Client: The target is a proteinase inhibitor I42 chagasin domain-containing protein.

Target sequence: MSETQLPDHVDLQVNEEVSIVLPSVGLSGYVWQLQQSGNSGVAEAALRREKIEGAGIGRAAPEKLVIHAAAPGKLTLNLALRRPWEHDSAPLQSHTLEIDVT

Starting nanobody: QVQLVETGGGSVQAGDSLTLSCAASERISDDYVVGWYRQVPGKEREPVAALFWEYGYTNYADSVEGRFTISRDNAKNTMYLRMSSLKPEDTAVYYCAAMDLNRPDWRFHYWGQGTQVTVSS

Here is the predicted structure of the unmutated complex.
């Protein structure tokens, strides 16, 4: 059984969509921040936070990174695990994901 | 667009408790972070407390941890800051604020007009 790791690189064809579950920490207030650089027309990327049915108040669904490939090209996603009110602080974790759409 | 209105400010003595309220004009969505900031004249606003609306996670400035509690009442679309063991150093204008986590820039976009809290020794 392998441990889940975020990929460094994702190859997609136009109109493909991928959903990647992001690792979580058990620390209060940390969520993933998504920033992208490069041509935004290549892909649309977004974070989704879905509720788990029957979960108690204060429980969070895993965060998912959803990527929809729109046009051939390259796009870089930067992911940083932060508390939103501490935006000037160094992130607890960071990850760079390269997207290549053909 | 969310409009925020603070109430509950006033003058109290050191050691007293006071609760601030912040009512939102629209339902706060699940992906909002709400918070309290304070400002002493001549200084920048500083964070006091923050809360993830849906999840209930909270965070506090070191200077107020253990004394202040942020909370919300989803049915009333209102957040609160309960302040206990108040000190003269807590004297400031208190602002509530809201941030939409789904925006690409993470900053508080919605602000109340502020309510004065004065703590006398």
């Amino acid at each position: 059984m392998s441990e889940t790791q975020l990929p460094d690189h994702v190859d997609l064809q136009v109109n493909e969509e991928v959903s990647i579950v992001l690792p979580s920490v058990g620390l209060s207030g940390y969520v993933w921040q998504l920033q992208q650089s490069g041509n935004s027309g290549v892909a649309e990327a977004a974070l989704r936070r879905e509720k788990i049915e029957g979960a108690g108040i204060g429980r969070a669904a895993p965060e998912k990174l959803v990527i929809h490939a729109a046009a051939p090209g390259k796009l870089t996603l930067n992911l940083a695990l932060r508390r939103p009110w501490e935006h000037d602080s160094a992130p607890l974790q960071s990850h760079t994901l390269e997207i290549d759409v053909t | 667009q969310v409009q925020l209105v603070e109430t509950g400010g006033g003058s109290v003595q050191a050691g007293d408790s006071l609760t601030l309220s912040c009512a939102a004009s629209e339902r706060i969505s699940d992906d909002y972070v709400v918070g309290w900031y304070r400002q002493v004249p001549g200084k920048e606003r500083e964070p006091v407390a923050a809360l993830f609306w849906e999840y209930g996670y909270t965070n506090y400035a070191d200077s107020v941890e253990g004394r202040f509690t942020i909370s919300r009442d989803n049915a009333k679309n209102t957040m609160y800051l309960r302040m206990s063991s108040l000190k003269p150093e807590d004297t400031a204008v208190y602002y509530c604020a809201a941030m939409d986590l789904n925006r690409p820039d993470w900053r508080f976009h919605y602000w109340g007009q502020g309510t004065q809290v004065t703590v006398s020794s």

Consultant: All structures and binding effects here come from computation rather than measurement.

Client: The first mutant, numbered sequentially along the chain, is Y55Q+Y57L+L101P. Binder Tyr55 rests on target Arg49, Tyr57 on Gly29, and Leu101 on Arg49 and Pro84. Can these mutations be regarded as beneficial?

Consultant: No, they are predicted to be detrimental, so the starting design remains the parent. No reliable bound pose emerges. Losing two aromatic rings or stiffening CDR3 with proline could each be responsible.

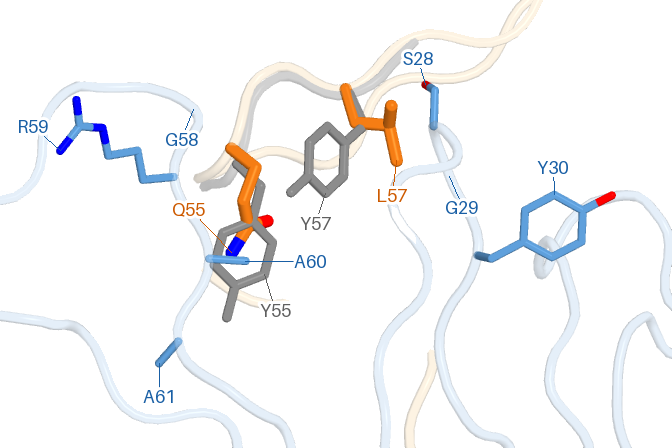
Y57L and Y55Q overlaid on the parent's pose near target Gly29 and Ala60, with old side chains gray, new ones orange and target residues blue. Here and below, any dashes link polar atoms that lie close in one sampled model; the text goes by what most predictions agree on, which may be fewer bonds.

Client: Binder Asp30 forms a salt bridge with target Lys51, while Asn102 grazes target Leu47 and Arg49. Will the target be bound less tightly after D30E+N102W?

Consultant: Yes, less tightly in the prediction, and the new contacts are uncertain. Glutamate preserves the charge, so I suspect the bulky tryptophan, though neither mutation is isolated.

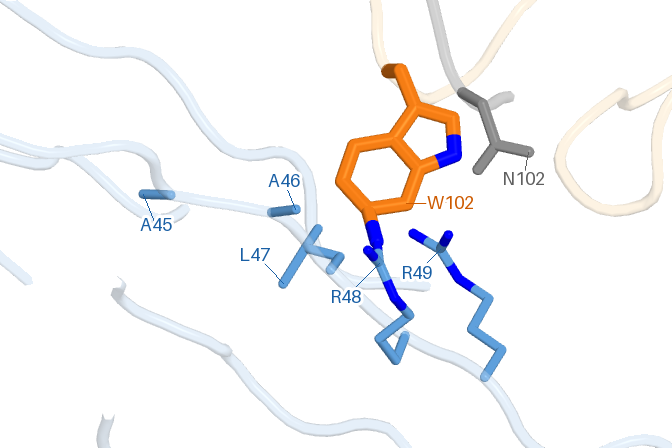
N102W beside target Leu47, Arg48 and Arg49.

Client: Would you expect D30E+Y57H to loosen the hold? It alters the residues touching target Lys51 and Gly29.

Consultant: No, the modelled hold is about unchanged, and the parent stays. His57 still lies against Gly29, while Glu30 hardly reaches Lys51. That salt bridge seems to contribute little.

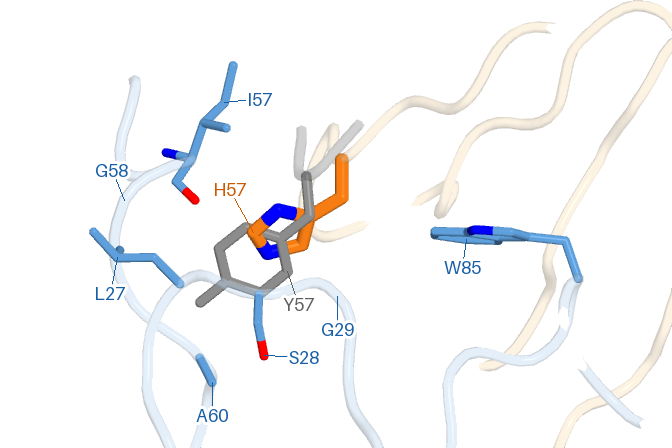
Y57H near target Ser28 and Gly29.

Client: Y57R+L101S replaces the ring on target Gly29 and the leucine on target Arg49 and Pro84. True or false: it binds less tightly than the parent.

Consultant: True, it is predicted to bind less tightly, with no dependable pose. Both mutants lacking Leu101 fare worse, suggesting that its nonpolar contact matters, although both also replace Tyr57.

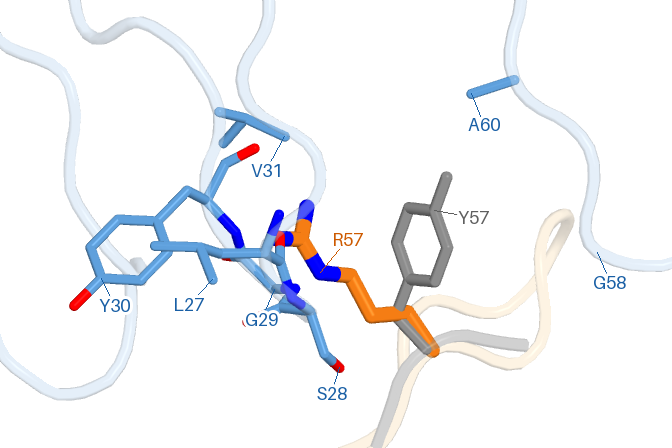
Y57R overlaid on the parent's pose near target Ser28, Gly29 and Tyr30.

Client: Could D30R+T58V weaken the interaction? Binder Asp30 pairs with target Lys51, and Thr58 has no lasting contact.

Consultant: Unlikely; computed binding stays similar, so the parent is kept. Arg30 only brushes target Arg49, and Val58 makes no steady contact. Tolerating a charge reversal again suggests that the Asp30 bridge is dispensable.

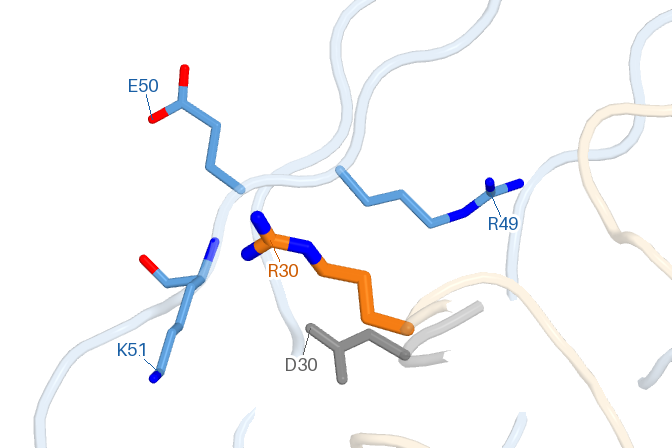
D30R near target Arg49, Glu50 and Lys51.

Client: Binder Asp31 forms a salt bridge with target Arg49, which Tyr55 also leans against. Can D31L+Y55H be regarded as beneficial for engaging the target?

Consultant: No, it is computed to be detrimental, and the binder cannot be placed with confidence. Changing two partners of Arg49 together may leave its charge poorly compensated.

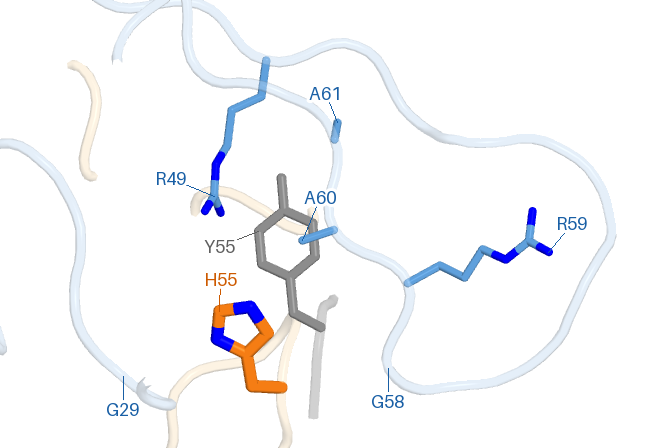
Y55H near target Arg49 and Ala60.

Client: Binder Asn59 touches and hydrogen-bonds to target Trp85, while Asn102 skims target Leu47 and Arg49. Will binding be less tight after N59P+N102Y?

Consultant: Yes, the prediction is weaker binding, without a trustworthy pose. Proline removes the hydrogen-bonding side chain and may distort the backbone, while tyrosine could crowd position 102.

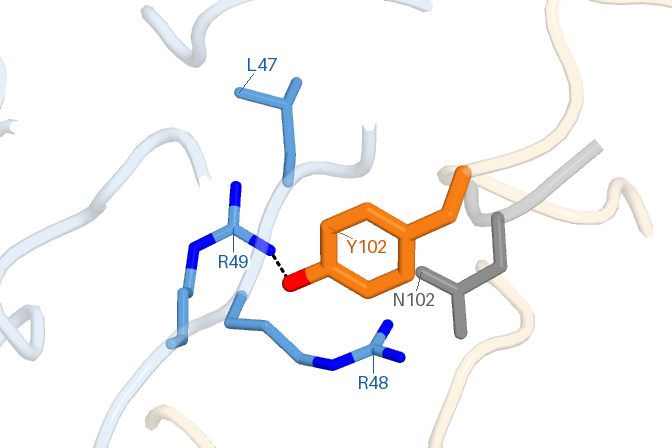
N102Y beside target Leu47, Arg48 and Arg49.

Client: Binder Tyr55 sits against target Arg49, and Phe108 only just reaches target Trp85. Would you expect Y55L+F108M to loosen the hold?

Consultant: No, it tightens the predicted hold, and this mutant becomes the parent. Leu55 lies against target Lys51, while Met108 has no stable contact. Leucine plausibly suits the hydrocarbon stretch of lysine's side chain, but the two mutations cannot be judged separately.

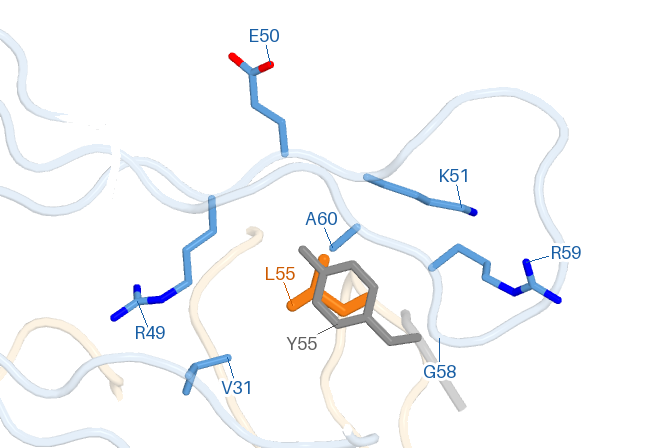
Y55L near target Arg49, Lys51 and Ala60.

Client: In this parent, Asp31 pairs with target Arg49, and Phe52 covers target Gly29, Val31, Pro84 and Trp85. Tyr57 touches target Ser28, Gly29 and Gly58, hydrogen-bonding to Gly58's backbone. True or false: D31L+F52I+Y57S binds less tightly.

Consultant: False; predicted binding is roughly equal, so the parent stays. Leu31 meets target Leu47 and Arg48, Ile52 keeps the phenylalanine's partners except Val31, and Ser57 hydrogen-bonds to Ser28 and the Gly29 backbone. Losses elsewhere may offset the gains: binder Leu55, Met99 and Leu101 leave target Lys51, Pro84 and Arg49, respectively.

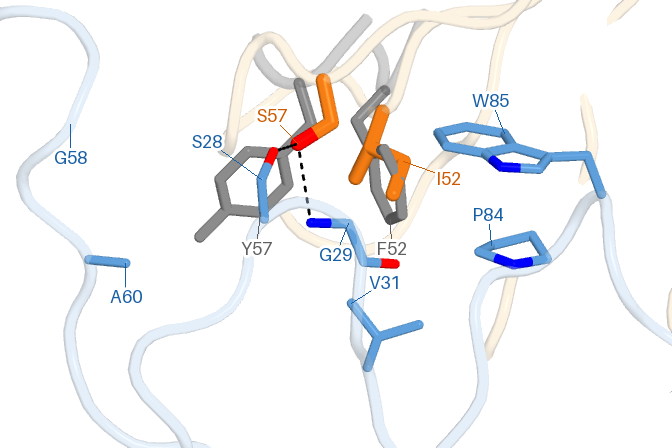
F52I and Y57S near target Ser28, Gly29, Pro84 and Trp85.

Client: Could D31L+Y57S+R103E weaken the interaction? It again replaces the partners of target Arg49 and the Gly29 loop, plus binder Arg103, which has no regular contact.

Consultant: Yes, it is expected to weaken it greatly, leaving no credible pose. Unlike the previous mutant, this one keeps Phe52 and reverses the charge at 103. Either the shared mutations need Ile52, or the reversal hurts indirectly.

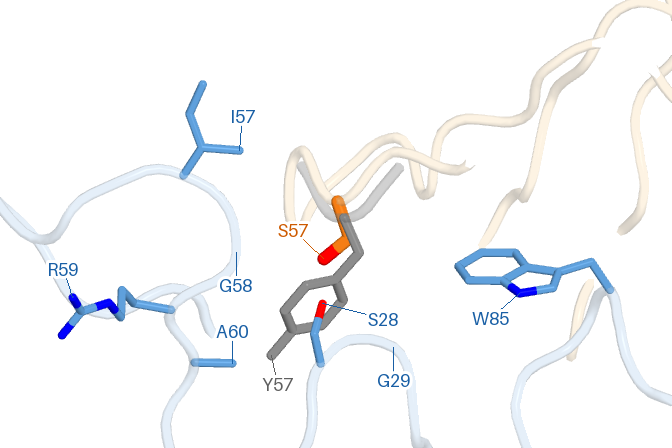
Y57S overlaid on the parent's pose near target Ser28, Gly29 and Gly58.

Client: Binder Leu55 contacts target Lys51, and Tyr57 hydrogen-bonds to target Gly58. Can L55I+Y57F be regarded as beneficial?

Consultant: No, the prediction is detrimental, with the contacts unresolved. Phenylalanine lacks the hydroxyl and isoleucine branches closer to the backbone, so even these conservative swaps could spoil the fit.

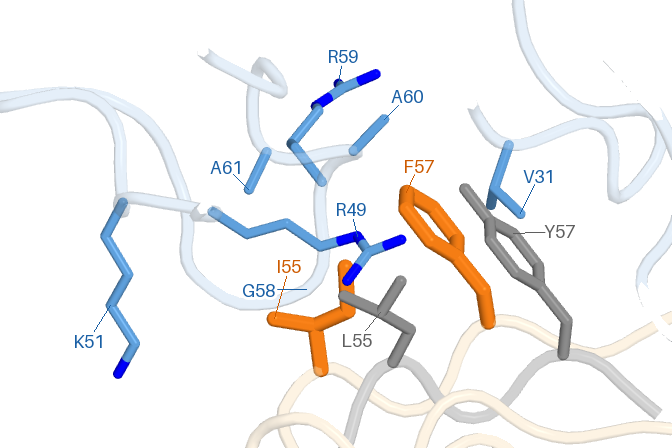
Y57F and L55I near target Lys51, Gly58 and Ala60.

Client: Will the target be bound less tightly after F52W+L55Y? Binder Phe52 lies on the target patch around Pro84 and Trp85, and Leu55 on Lys51.

Consultant: Yes, less tightly as modelled, and no clear pose appears. Tryptophan may be too large for that patch, and restoring Tyr55 may undo some of the earlier gain.

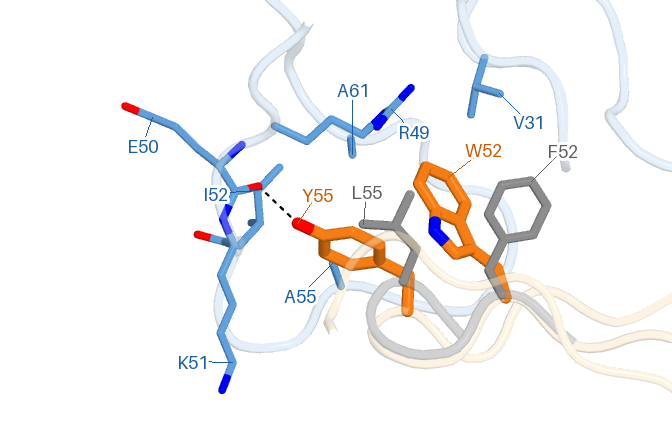
L55Y and F52W near target Val31, Arg49 and Lys51.

Client: Binder Asp31 bridges to target Arg49, Phe52 covers the Pro84 patch, and Glu54 now scarcely meets target Lys51. Would you expect D31L+F52I+E54D to loosen the hold?

Consultant: No, the computed hold tightens, making this the parent. Asp54 takes over the Arg49 salt bridge, Leu31 settles on target Leu47 and Arg48, and Ile52 retains Gly29, Pro84 and Trp85. Binder Leu55 moves from Lys51 to Arg49, and Asn102 packs against Leu47 and hydrogen-bonds to its backbone, though Tyr57 loses target Gly58 and Met99 loses Pro84. Earlier D31L mutants offer Arg49 no replacement acid, so relocating the bridge plausibly lets the leucine pay off.

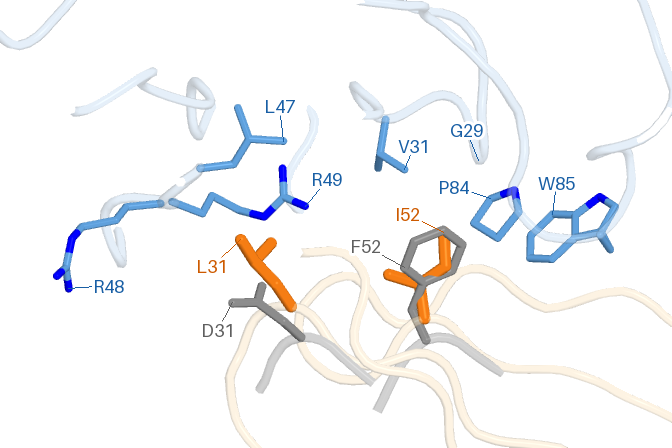
F52I and D31L near target Leu47, Arg48, Pro84 and Trp85.

Client: Binder Tyr57 still rests on target Ser28 and Gly29, while Met108 has no steady partner. True or false: Y57S+M108F binds less tightly than the parent.

Consultant: False; it is predicted to bind more tightly and becomes the parent. Ser57 hydrogen-bonds to Ser28 and the Gly29 backbone, while Leu31 gains target Glu63 and Ile52 gains target Val31. Phe108 makes no lasting contact, so serine's close polar fit is the likelier cause, though it is not tested alone.

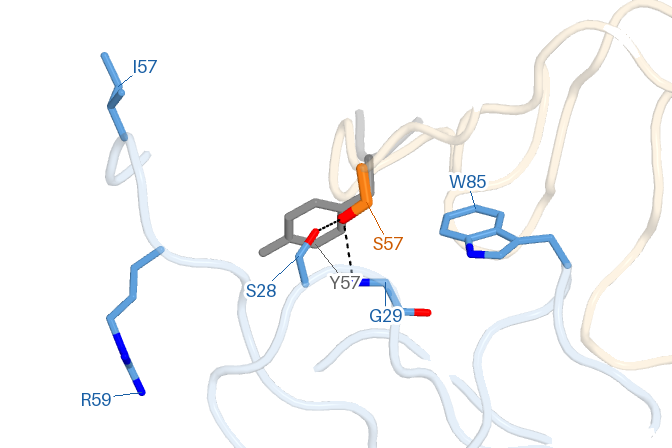
Y57S near target Ser28, Gly29 and Trp85.

Client: Binder Asn59 touches target Trp85, and Trp106 spans target Val31, Trp32, Gln33, Arg82 and Pro84. Could N59V+W106T weaken the interaction?

Consultant: Yes, predicted binding falls sharply. Val59 still touches Trp85, but Thr106 keeps only Gln33. The binder shifts, pulling Ile52 off Pro84 and Trp85 and Leu31 off Glu63, and new CDR3 contacts with target Gln33, Ala46 and His87 do not compensate. The broad tryptophan ring probably anchors the pose.

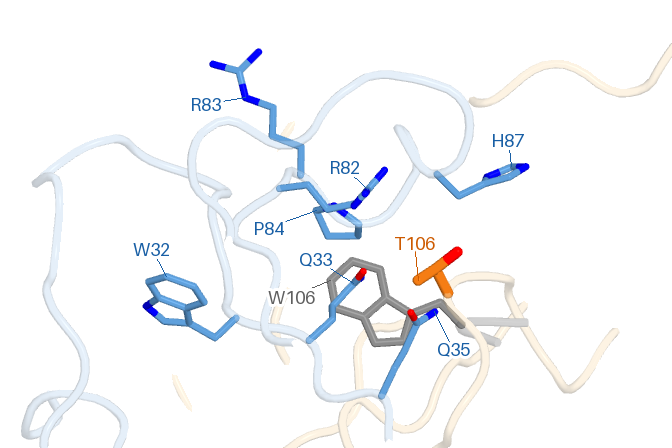
W106T near target Trp32, Gln33, Arg82 and Pro84.

Client: Neither Arg103 nor His109 of the binder touches the target consistently. Can R103E+H109S be regarded as beneficial?

Consultant: No, it is inconsequential in the prediction, and the parent stays. Neither new residue gains a steady contact. This makes R103E a less likely explanation for the poor showing of D31L+Y57S+R103E, although the parent differs.

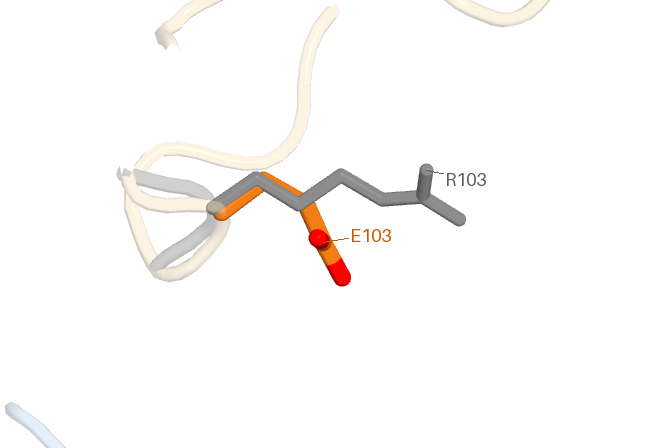
R103E, with no target residue close enough to be drawn.

Client: Binder Leu31 contacts target Leu47, Arg48 and Glu63, Ser57 bonds to Ser28 and Gly29, and Trp106 covers the surface around Trp32 and Pro84. Will the target be bound less tightly after L31W+S57W+W106F?

Consultant: Yes, far less tightly by prediction, with no convincing pose. Added bulk at 31 and 57, loss of serine's hydrogen bonds and a smaller ring at 106 could all contribute.

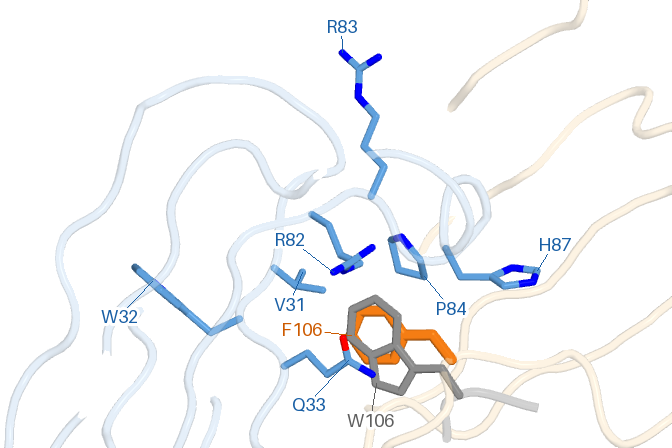
W106F near target Val31, Trp32, Gln33, Arg82 and Pro84.

Client: Which design is best overall?

Consultant: The one carrying D31L+F52I+E54D+Y55L+Y57S, with position 108 back to phenylalanine. Its predicted binding is far better than the starting design's, and its modelled interface is moderately confident.

Its sequence: QVQLVETGGGSVQAGDSLTLSCAASERISDLYVVGWYRQVPGKEREPVAALIWDLGSTNYADSVEGRFTISRDNAKNTMYLRMSSLKPEDTAVYYCAAMDLNRPDWRFHYWGQGTQVTVSS

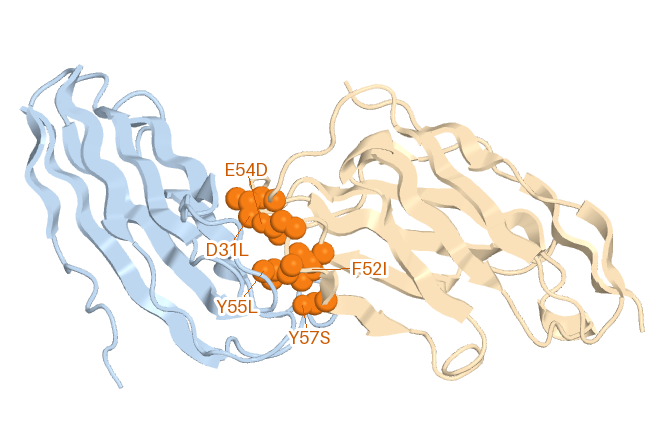
The final complex, with the target pale blue, the binder pale orange and side chains that differ from the start as orange spheres.

Client: What does this target want from a binder?

Consultant: The predictions favor a nonpolar core over target Val31, Pro84 and Trp85, built from binder Trp106, medium-sized Ile52 and Leu101, and small Val33 and Ala50, with Asn59 alongside. Along the target strand from Leu47 to Arg49, they favor leucines at binder positions 31 and 55, aspartate at 54 to pair with Arg49, and asparagine at 102 to bond to the backbone. In that setting, a small hydroxyl side chain at 57 suits the target's Ser28 and Gly29. Binder positions 30, 58, 103 and 109 appear tolerant.

They argue against shrinking Trp106, enlarging 52 or 102, putting proline at 59 or 101, and leaving Arg49 without an acidic partner. Every mutant combines mutations, so these preferences are inferences, and a residue's value can depend on its neighbors.